# Designing a minibinder for an actinomycete histidine phosphatase family protein

The target is a histidine phosphatase family protein from Actinomycetes.

Target sequence: MTALHIDLARVHDMLDDEGSDPTEFRVLVDRLWPRGVKKERLQHDDWDQDAAPSSDLRTAFHSGELDFEEFAGHYRRELDDSGAAQALRRRAIDAGATRLVLLFAAKDTEHTHAQVLRDAVAEAEAGD

Starting minibinder: QESEEEREQYRAYFQARFPQLSGEEIMRVYTEVLAQLPAPESPDYDDDEAEAMIDLALAKLAAQ

Structure prediction before any mutation:
Amino acid sequence: MTALHIDLARVHDMLDDEGSDPTEFRVLVDRLWPRGVKKERLQHDDWDQDAAPSSDLRTAFHSGELDFEEFAGHYRRELDDSGAAQALRRRAIDAGATRLVLLFAAKDTEHTHAQVLRDAVAEAEAGD
Amino acid sequence: QESEEEREQYRAYFQARFPQLSGEEIMRVYTEVLAQLPAPESPDYDDDEAEAMIDLALAKLAAQ
């Protein structure tokens, strides 16, 4: 059983941050590579598109069709159905990480899918 | 500023979502919506919001 600290970081705050901690595992959790971000500027260990919300769900949230709570509920169901949170946790542990950093591009750091994913990964840890 | 690789990522993504639209229609809407938004380098730019606005505009076009 391995404890895993899960942090969130906005992509734009992490540009040119090379990170030197070998126990840190940085994963981009957006479906599409962020516009205007050159890959060499964003140090990341993995790009996990399967952990991101579906395109339909993302559009429903940003159009205002769903508020954040409604979005979060649907996204949690997507994650449960796919097992993506469990798979992401396993990759981090297999890489020897004690800290998982979820990288996301969205401007709103208070209401982001990365928060929902963090909670889902934390719950997967409990079931290990 | 936007590379050919970036544009192709978005064209392919939206083409898969709207197979009935031509690539030209897709990229016209893409360009028109983004012209109304802050530059990608701006702290006011939100990738998810921009992509959702394009998706909605394409959905409206596809429904016609």

All structures and binding outcomes here are computed predictions, and none has been measured in the lab.

## 1. Positions 13, 52 and 56

The first variant changes Y to F at position 13, A to S at 52 and L to P at 56. Binder Y13 touches target L32 and hydrogen-bonds to S55 and R58, while A52 meets target H62 and L56 meets target T59 and S63.

Predicted affinity holds steady, and the starting design remains the baseline. F13 keeps its packing without the hydrogen bonds, and the other two positions lose most of their contact. Those interactions may be dispensable.

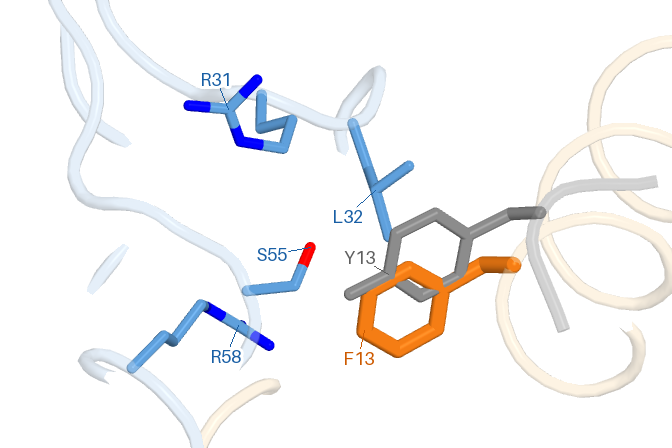
Y to F at position 13, with the old side chain gray, the new one orange, and target R31, L32, S55 and R58 blue. Only one of the repeated predictions is pictured each time, with dashes for its possible hydrogen bonds; some don't hold up in repeat predictions, and the text doesn't count them.

## 2. Positions 6 and 34

This variant pairs E to K at position 6 with L to F at 34. E6, in helix 1, hydrogen-bonds to the backbone of target G36, and L34, in helix 2, lies against target R35.

It ranks level with the baseline and is not kept. K6 only grazes target W33 and P34, while F34 preserves the R35 contact. Gains elsewhere may offset the lost bond.

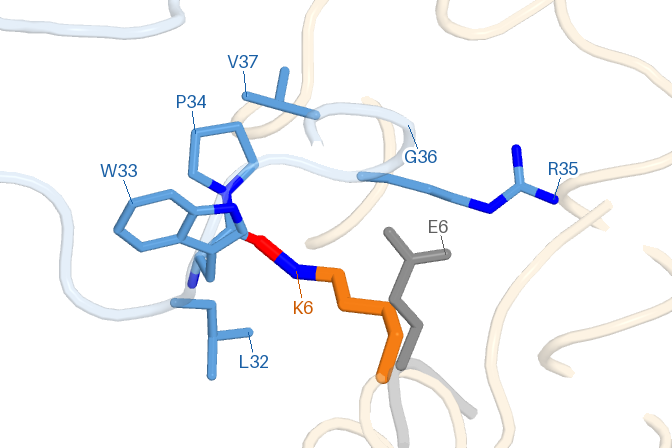
E to K at position 6, beside target L32 through V37.

## 3. Position 43

The substitution is P to Q at position 43, a loop site that brushes target R10 and K107.

Predicted affinity is essentially unchanged, so proline stays. Glutamine adds hydrogen bonds to target R10 and the H12 backbone, with no evident benefit.

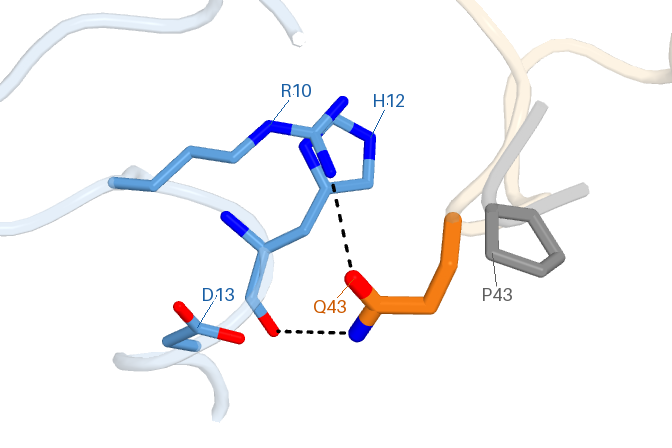
P to Q at position 43, with target R10, H12 and D13.

## 4. Position 47

Next is D to Q at position 47, in helix 3. The aspartate hydrogen-bonds to the backbone of target R35.

Predicted affinity increases, and Q47 joins the baseline. Glutamine keeps the bond and also rests against target P34 and A105. Its longer, neutral side chain probably fills this spot more fully.

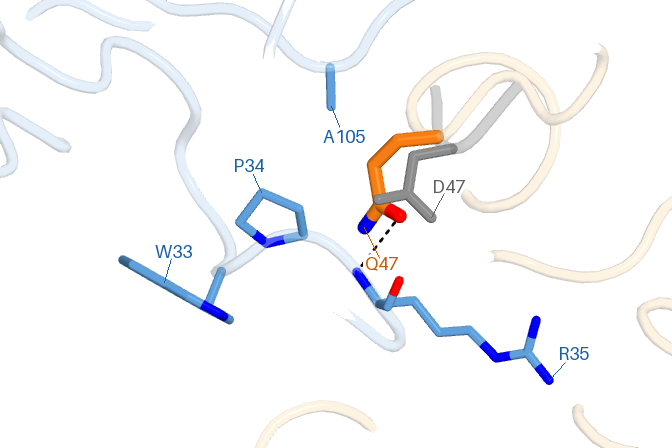
D to Q at position 47, with target W33, P34, R35 and A105.

## 5. Positions 9 and 52

Here Q to R at position 9 accompanies A to Q at 52. Q9 touches target L32 and bonds to the W33 backbone, and A52 sits against target T59 and H62.

The variant ranks far lower and is dropped. R9 reaches target W47 but brings its positive charge near target K39, while Q52 retains only the H62 contact. Repulsion, crowding or both could be responsible.

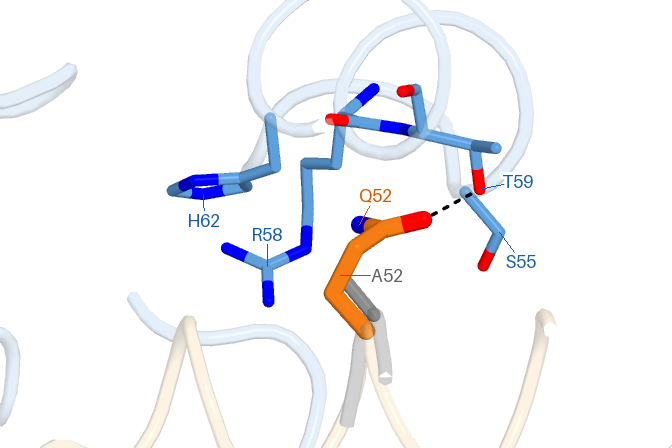
A to Q at position 52, with target S55, R58, T59 and H62.

## 6. Positions 13 and 21

The substitutions are Y to I at position 13 and L to I at 21. Y13 engages target L32, S55 and R58, whereas loop residue L21 has no lasting target contact.

This is a poorer predicted binder, so the baseline stands. I13 touches target R31 and L32 but loses S55 and R58. Since phenylalanine is tolerated, a flat ring may fit better than a branched chain, though position 21 could contribute.

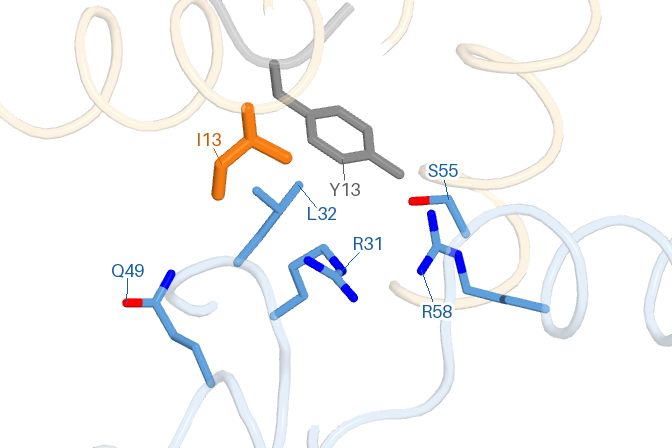
Y to I at position 13, near target R31, L32, S55 and R58.

## 7. Positions 2 and 17

Two side chains shorten: E to D at position 2 and R to N at 17. E2 forms a salt bridge with target R35. R17 forms one with target D56 and also touches S55.

Predicted affinity decreases, and neither is kept. D2 preserves its bridge, but neutral N17 loses the D56 pairing and scarcely reaches S55, making position 17 the likelier cause.

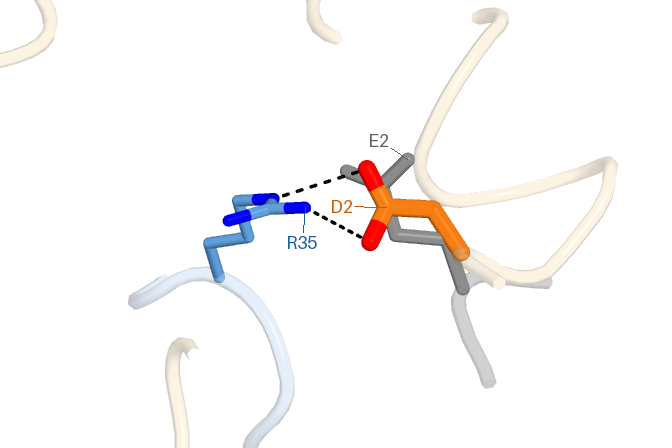
E to D at position 2, with target R35.

## 8. Positions 6, 36 and 47

This variant combines E to D at position 6, Q to G at 36 and Q to D at 47. In the baseline, E6 skims the loop around target G36, Q36 has no stable partner, and Q47 meets target P34, R35 and A105.

The ranking hardly moves, and the baseline is retained. D47 gives up A105, while D6 bonds to the target's G36 backbone, possibly compensating.

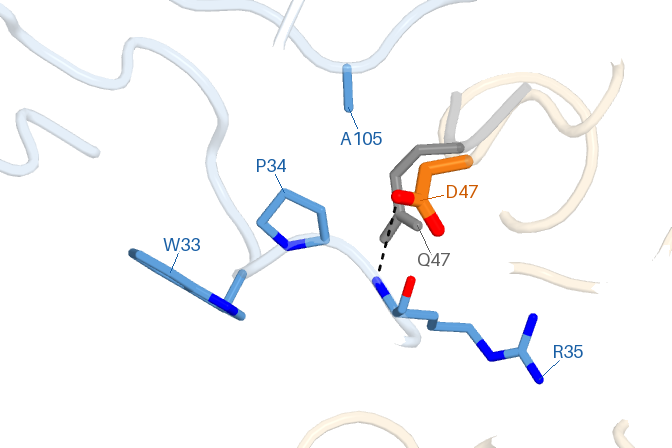
Q to D at position 47, with target W33, P34, R35 and A105.

## 9. Positions 13, 30 and 56

The changes are Y to H at position 13, Y to N at 30 and L to I at 56. Y13 contacts target L32, S55 and R58, Y30 grazes target R35, and L56 lies on target T59 and S63.

The variant ranks higher, and all three carry forward. Binder H13 keeps a ring against L32, and I56 keeps T59. Target R35 gains a hydrogen bond from binder N30 and a salt bridge from binder E51, which gives up its bridge to R58. Fuller engagement of R35 may explain the gain, but no substitution is isolated.

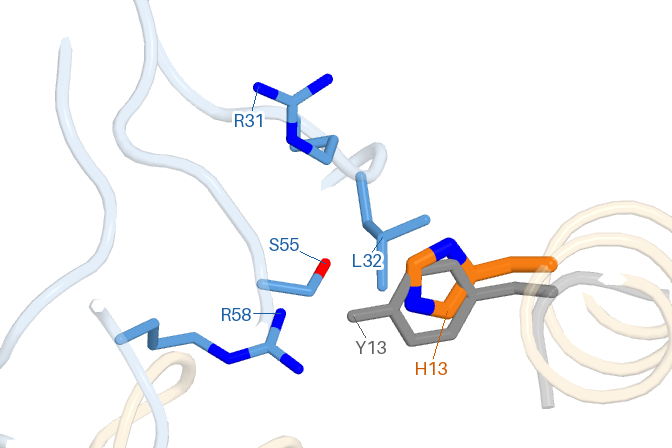
Y to H at position 13, with target R31, L32, S55 and R58.

## 10. Positions 48 and 51

Helix 3 receives D to E at position 48 and E to I at 51. D48 touches target R58 and H62, near the like-charged D30. E51 lies against target L32 and R58 and bridges to R35.

The result is a better predicted binder and becomes the baseline. E48, though still near D30, forms a salt bridge with R58 and reaches target A106. I51 keeps the L32 and R58 contacts. The pair plausibly divides the work, with a longer acid for the arginine's charge and a hydrophobic partner for the leucine.

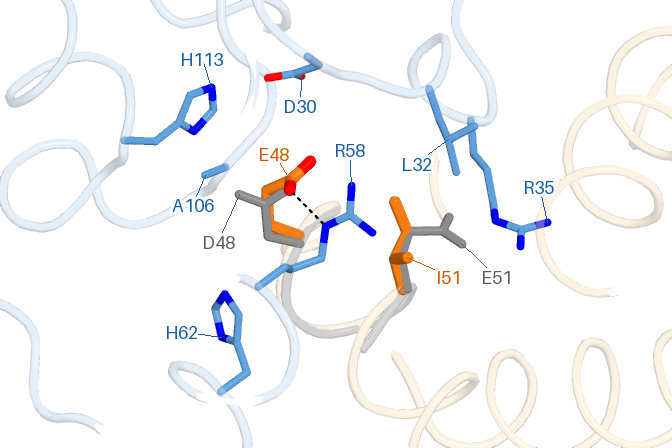
D to E at position 48 and E to I at 51, near target D30, L32, R35, R58, H62 and A106.

## 11. Positions 14 and 51

Now F to W at position 14 comes with I to E at 51. F14 has only glancing contact with target R35, and I51 sits against target L32 and R58.

Predicted affinity decreases, leaving the baseline in place. W14 reaches L32, and E51 takes over the R58 salt bridge from binder E48. The two acids may compete for one arginine, although the bulky tryptophan could also cost something.

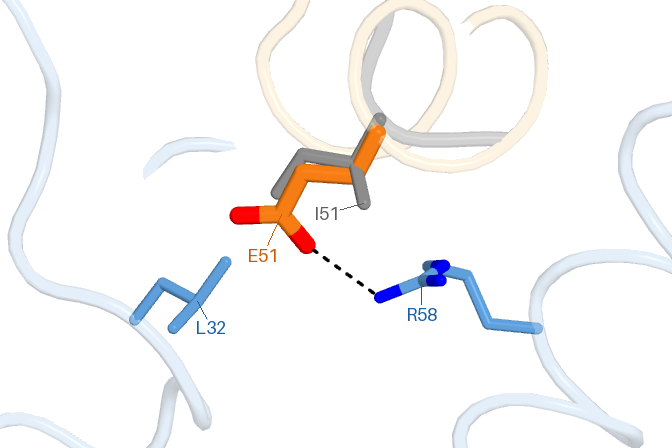
I to E at position 51, with target L32 and R58.

## 12. Positions 47 and 51

This variant has Q to I at position 47 and I to R at 51. Q47 rests on target P34 and A105, and I51 on target L32 and R58.

It is a much poorer predicted binder and is discarded. I47 keeps both contacts, but R51 puts a positive charge beside target R58. That repulsion is the more obvious suspect.

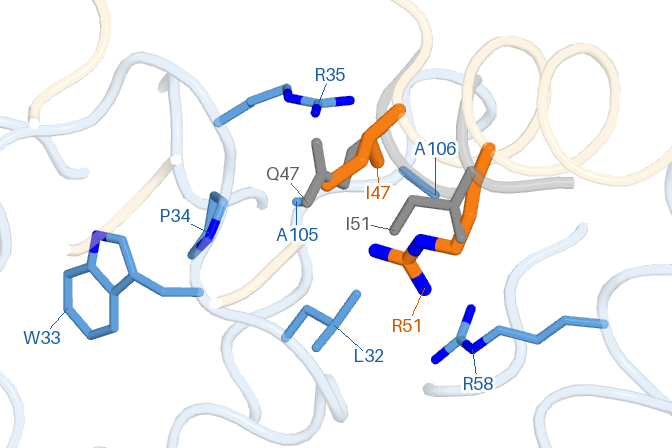
Q to I at position 47 and I to R at 51, near target L32, P34, R58 and A105.

## 13. Position 55

The lone substitution is D to L at position 55, where the binder's aspartate hydrogen-bonds to target T59.

Predicted affinity decreases sharply, so aspartate stays. Leucine cannot make that bond and only skims target S55, R58 and T59, while neighboring I56 loses target S63. This patch appears to need a polar partner.

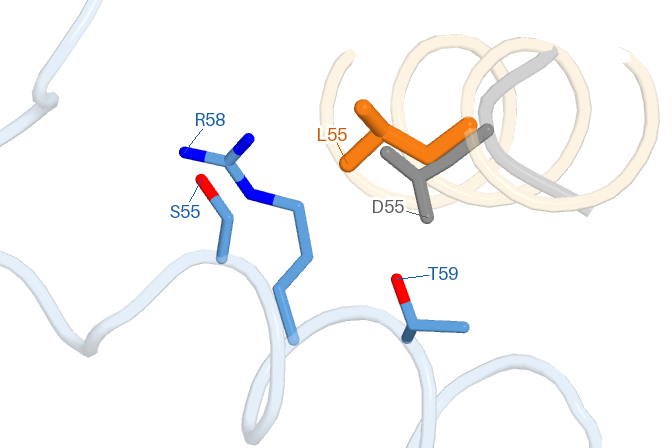
D to L at position 55, with target S55, R58 and T59.

## 14. Positions 48 and 52

Next come E to H at position 48 and A to W at 52. E48 bridges to target R58 and touches H62 and A106. A52 nestles against target R58 and H62.

The pair ranks far lower and is set aside. H48 keeps its neighbors but loses the salt bridge. W52 spreads over target T59, H62 and S63, and binder D55 loses its bond to T59. Both lost charge and added bulk may matter.

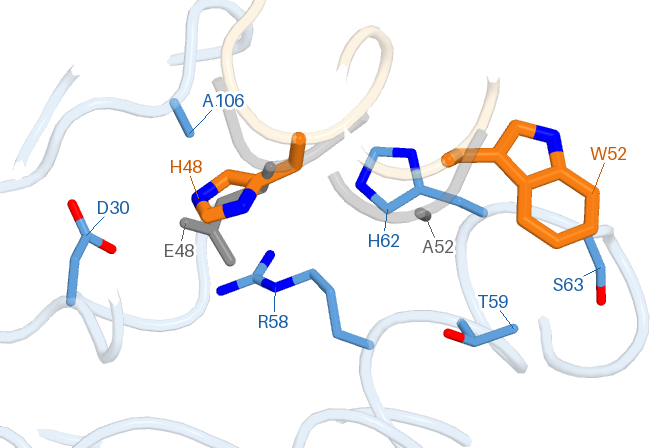
E to H at position 48 and A to W at 52, near target R58, T59, H62, S63 and A106.

## 15. Positions 30 and 46

The substitutions are N to E at position 30 and D to T at 46. N30 hydrogen-bonds to target R35, and loop residue D46 leans on target K107.

The variant ranks lower and is not adopted. E30 forms a salt bridge with R35 and T46 still meets K107, though binder P40 loses a backbone bond to target H12. These contacts do not clearly explain the decline.

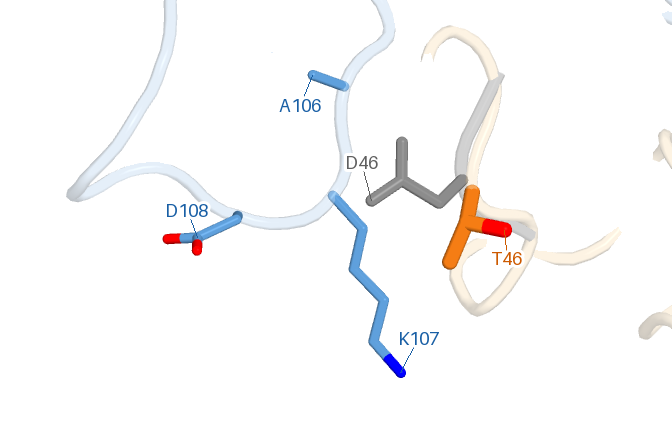
D to T at position 46, with target A106, K107 and D108.

## 16. Positions 9 and 54

Here Q to A at position 9 is paired with I to N at 54. Q9 lies against target L32 and W33 and bonds to the W33 backbone, while I54 just brushes target R35.

Predicted affinity decreases greatly, and the baseline holds. A9 barely reaches L32, and N54 has no persistent target contact. Losing glutamine's interactions may be costly, but a polar residue at 54 could also unsettle the binder's fold.

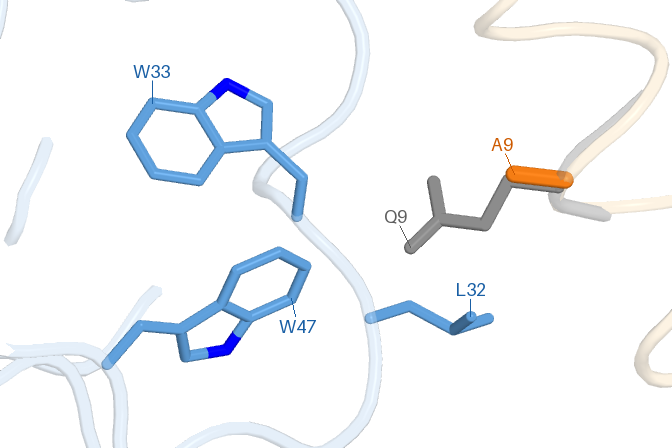
Q to A at position 9, with target L32, W33 and W47.

## 17. Positions 10 and 43

This variant changes Y to E at position 10 and P to V at 43. Y10 contacts target L32 and R35 and bonds to the W33 backbone. The backbone of P43 bonds to target R10.

It is a poorer predicted binder, and neither change is kept. V43 preserves its bond. E10 bridges to R35 but abandons L32 and W33, as does binder Q9, suggesting that a charge pair cannot replace the tyrosine's fit.

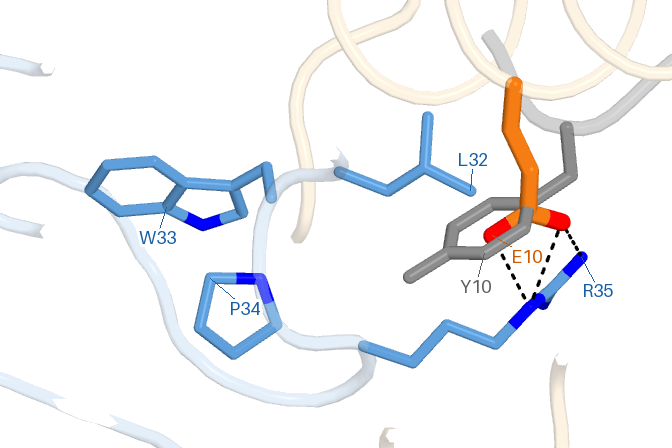
Y to E at position 10, with target L32 through R35.

## What the predictions favor

The best design is variant 10, which ranks far higher than the start. It carries H13, N30, Q47, E48, I51 and I56.

Final sequence: QESEEEREQYRAHFQARFPQLSGEEIMRVNTEVLAQLPAPESPDYDQEEAIAMIDIALAKLAAQ

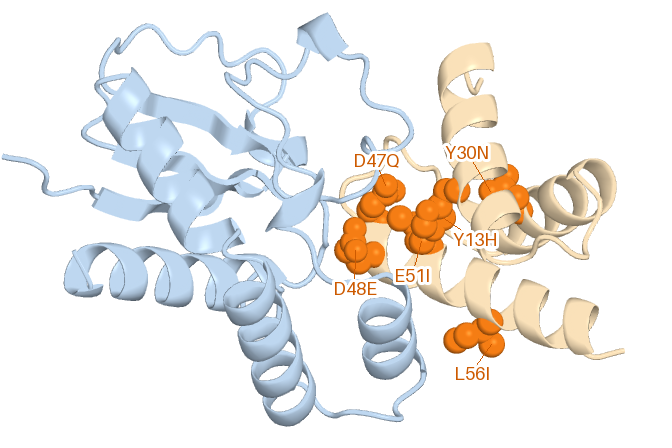
The final complex, with the target pale blue, the binder pale orange and side chains that differ from the start as orange spheres.

Around the target loop from L32 to G36, the predictions favor side chains that combine close packing with hydrogen bonding: glutamine at binder position 9, tyrosine at 10 and asparagine at 30. They also favor a ring at 13, against target L32, and glutamine at 47, reaching target P34 and A105.

Along the target helix from S55 to S63, they favor matched charges, with binder R17 facing target D56 and binder E48 facing target R58. The preferred neighbors are a hydrophobic residue at 51, a small one at 52 and an aspartate at 55 that bonds to target T59.

The models argue against positive charge at binder positions 9 and 51, bulk at 52, leucine at 55, and shorter side chains at 9, 10 and 17. Of these preferences, only those at 47 and 55 rest on single substitutions, and the others are inferred from combinations.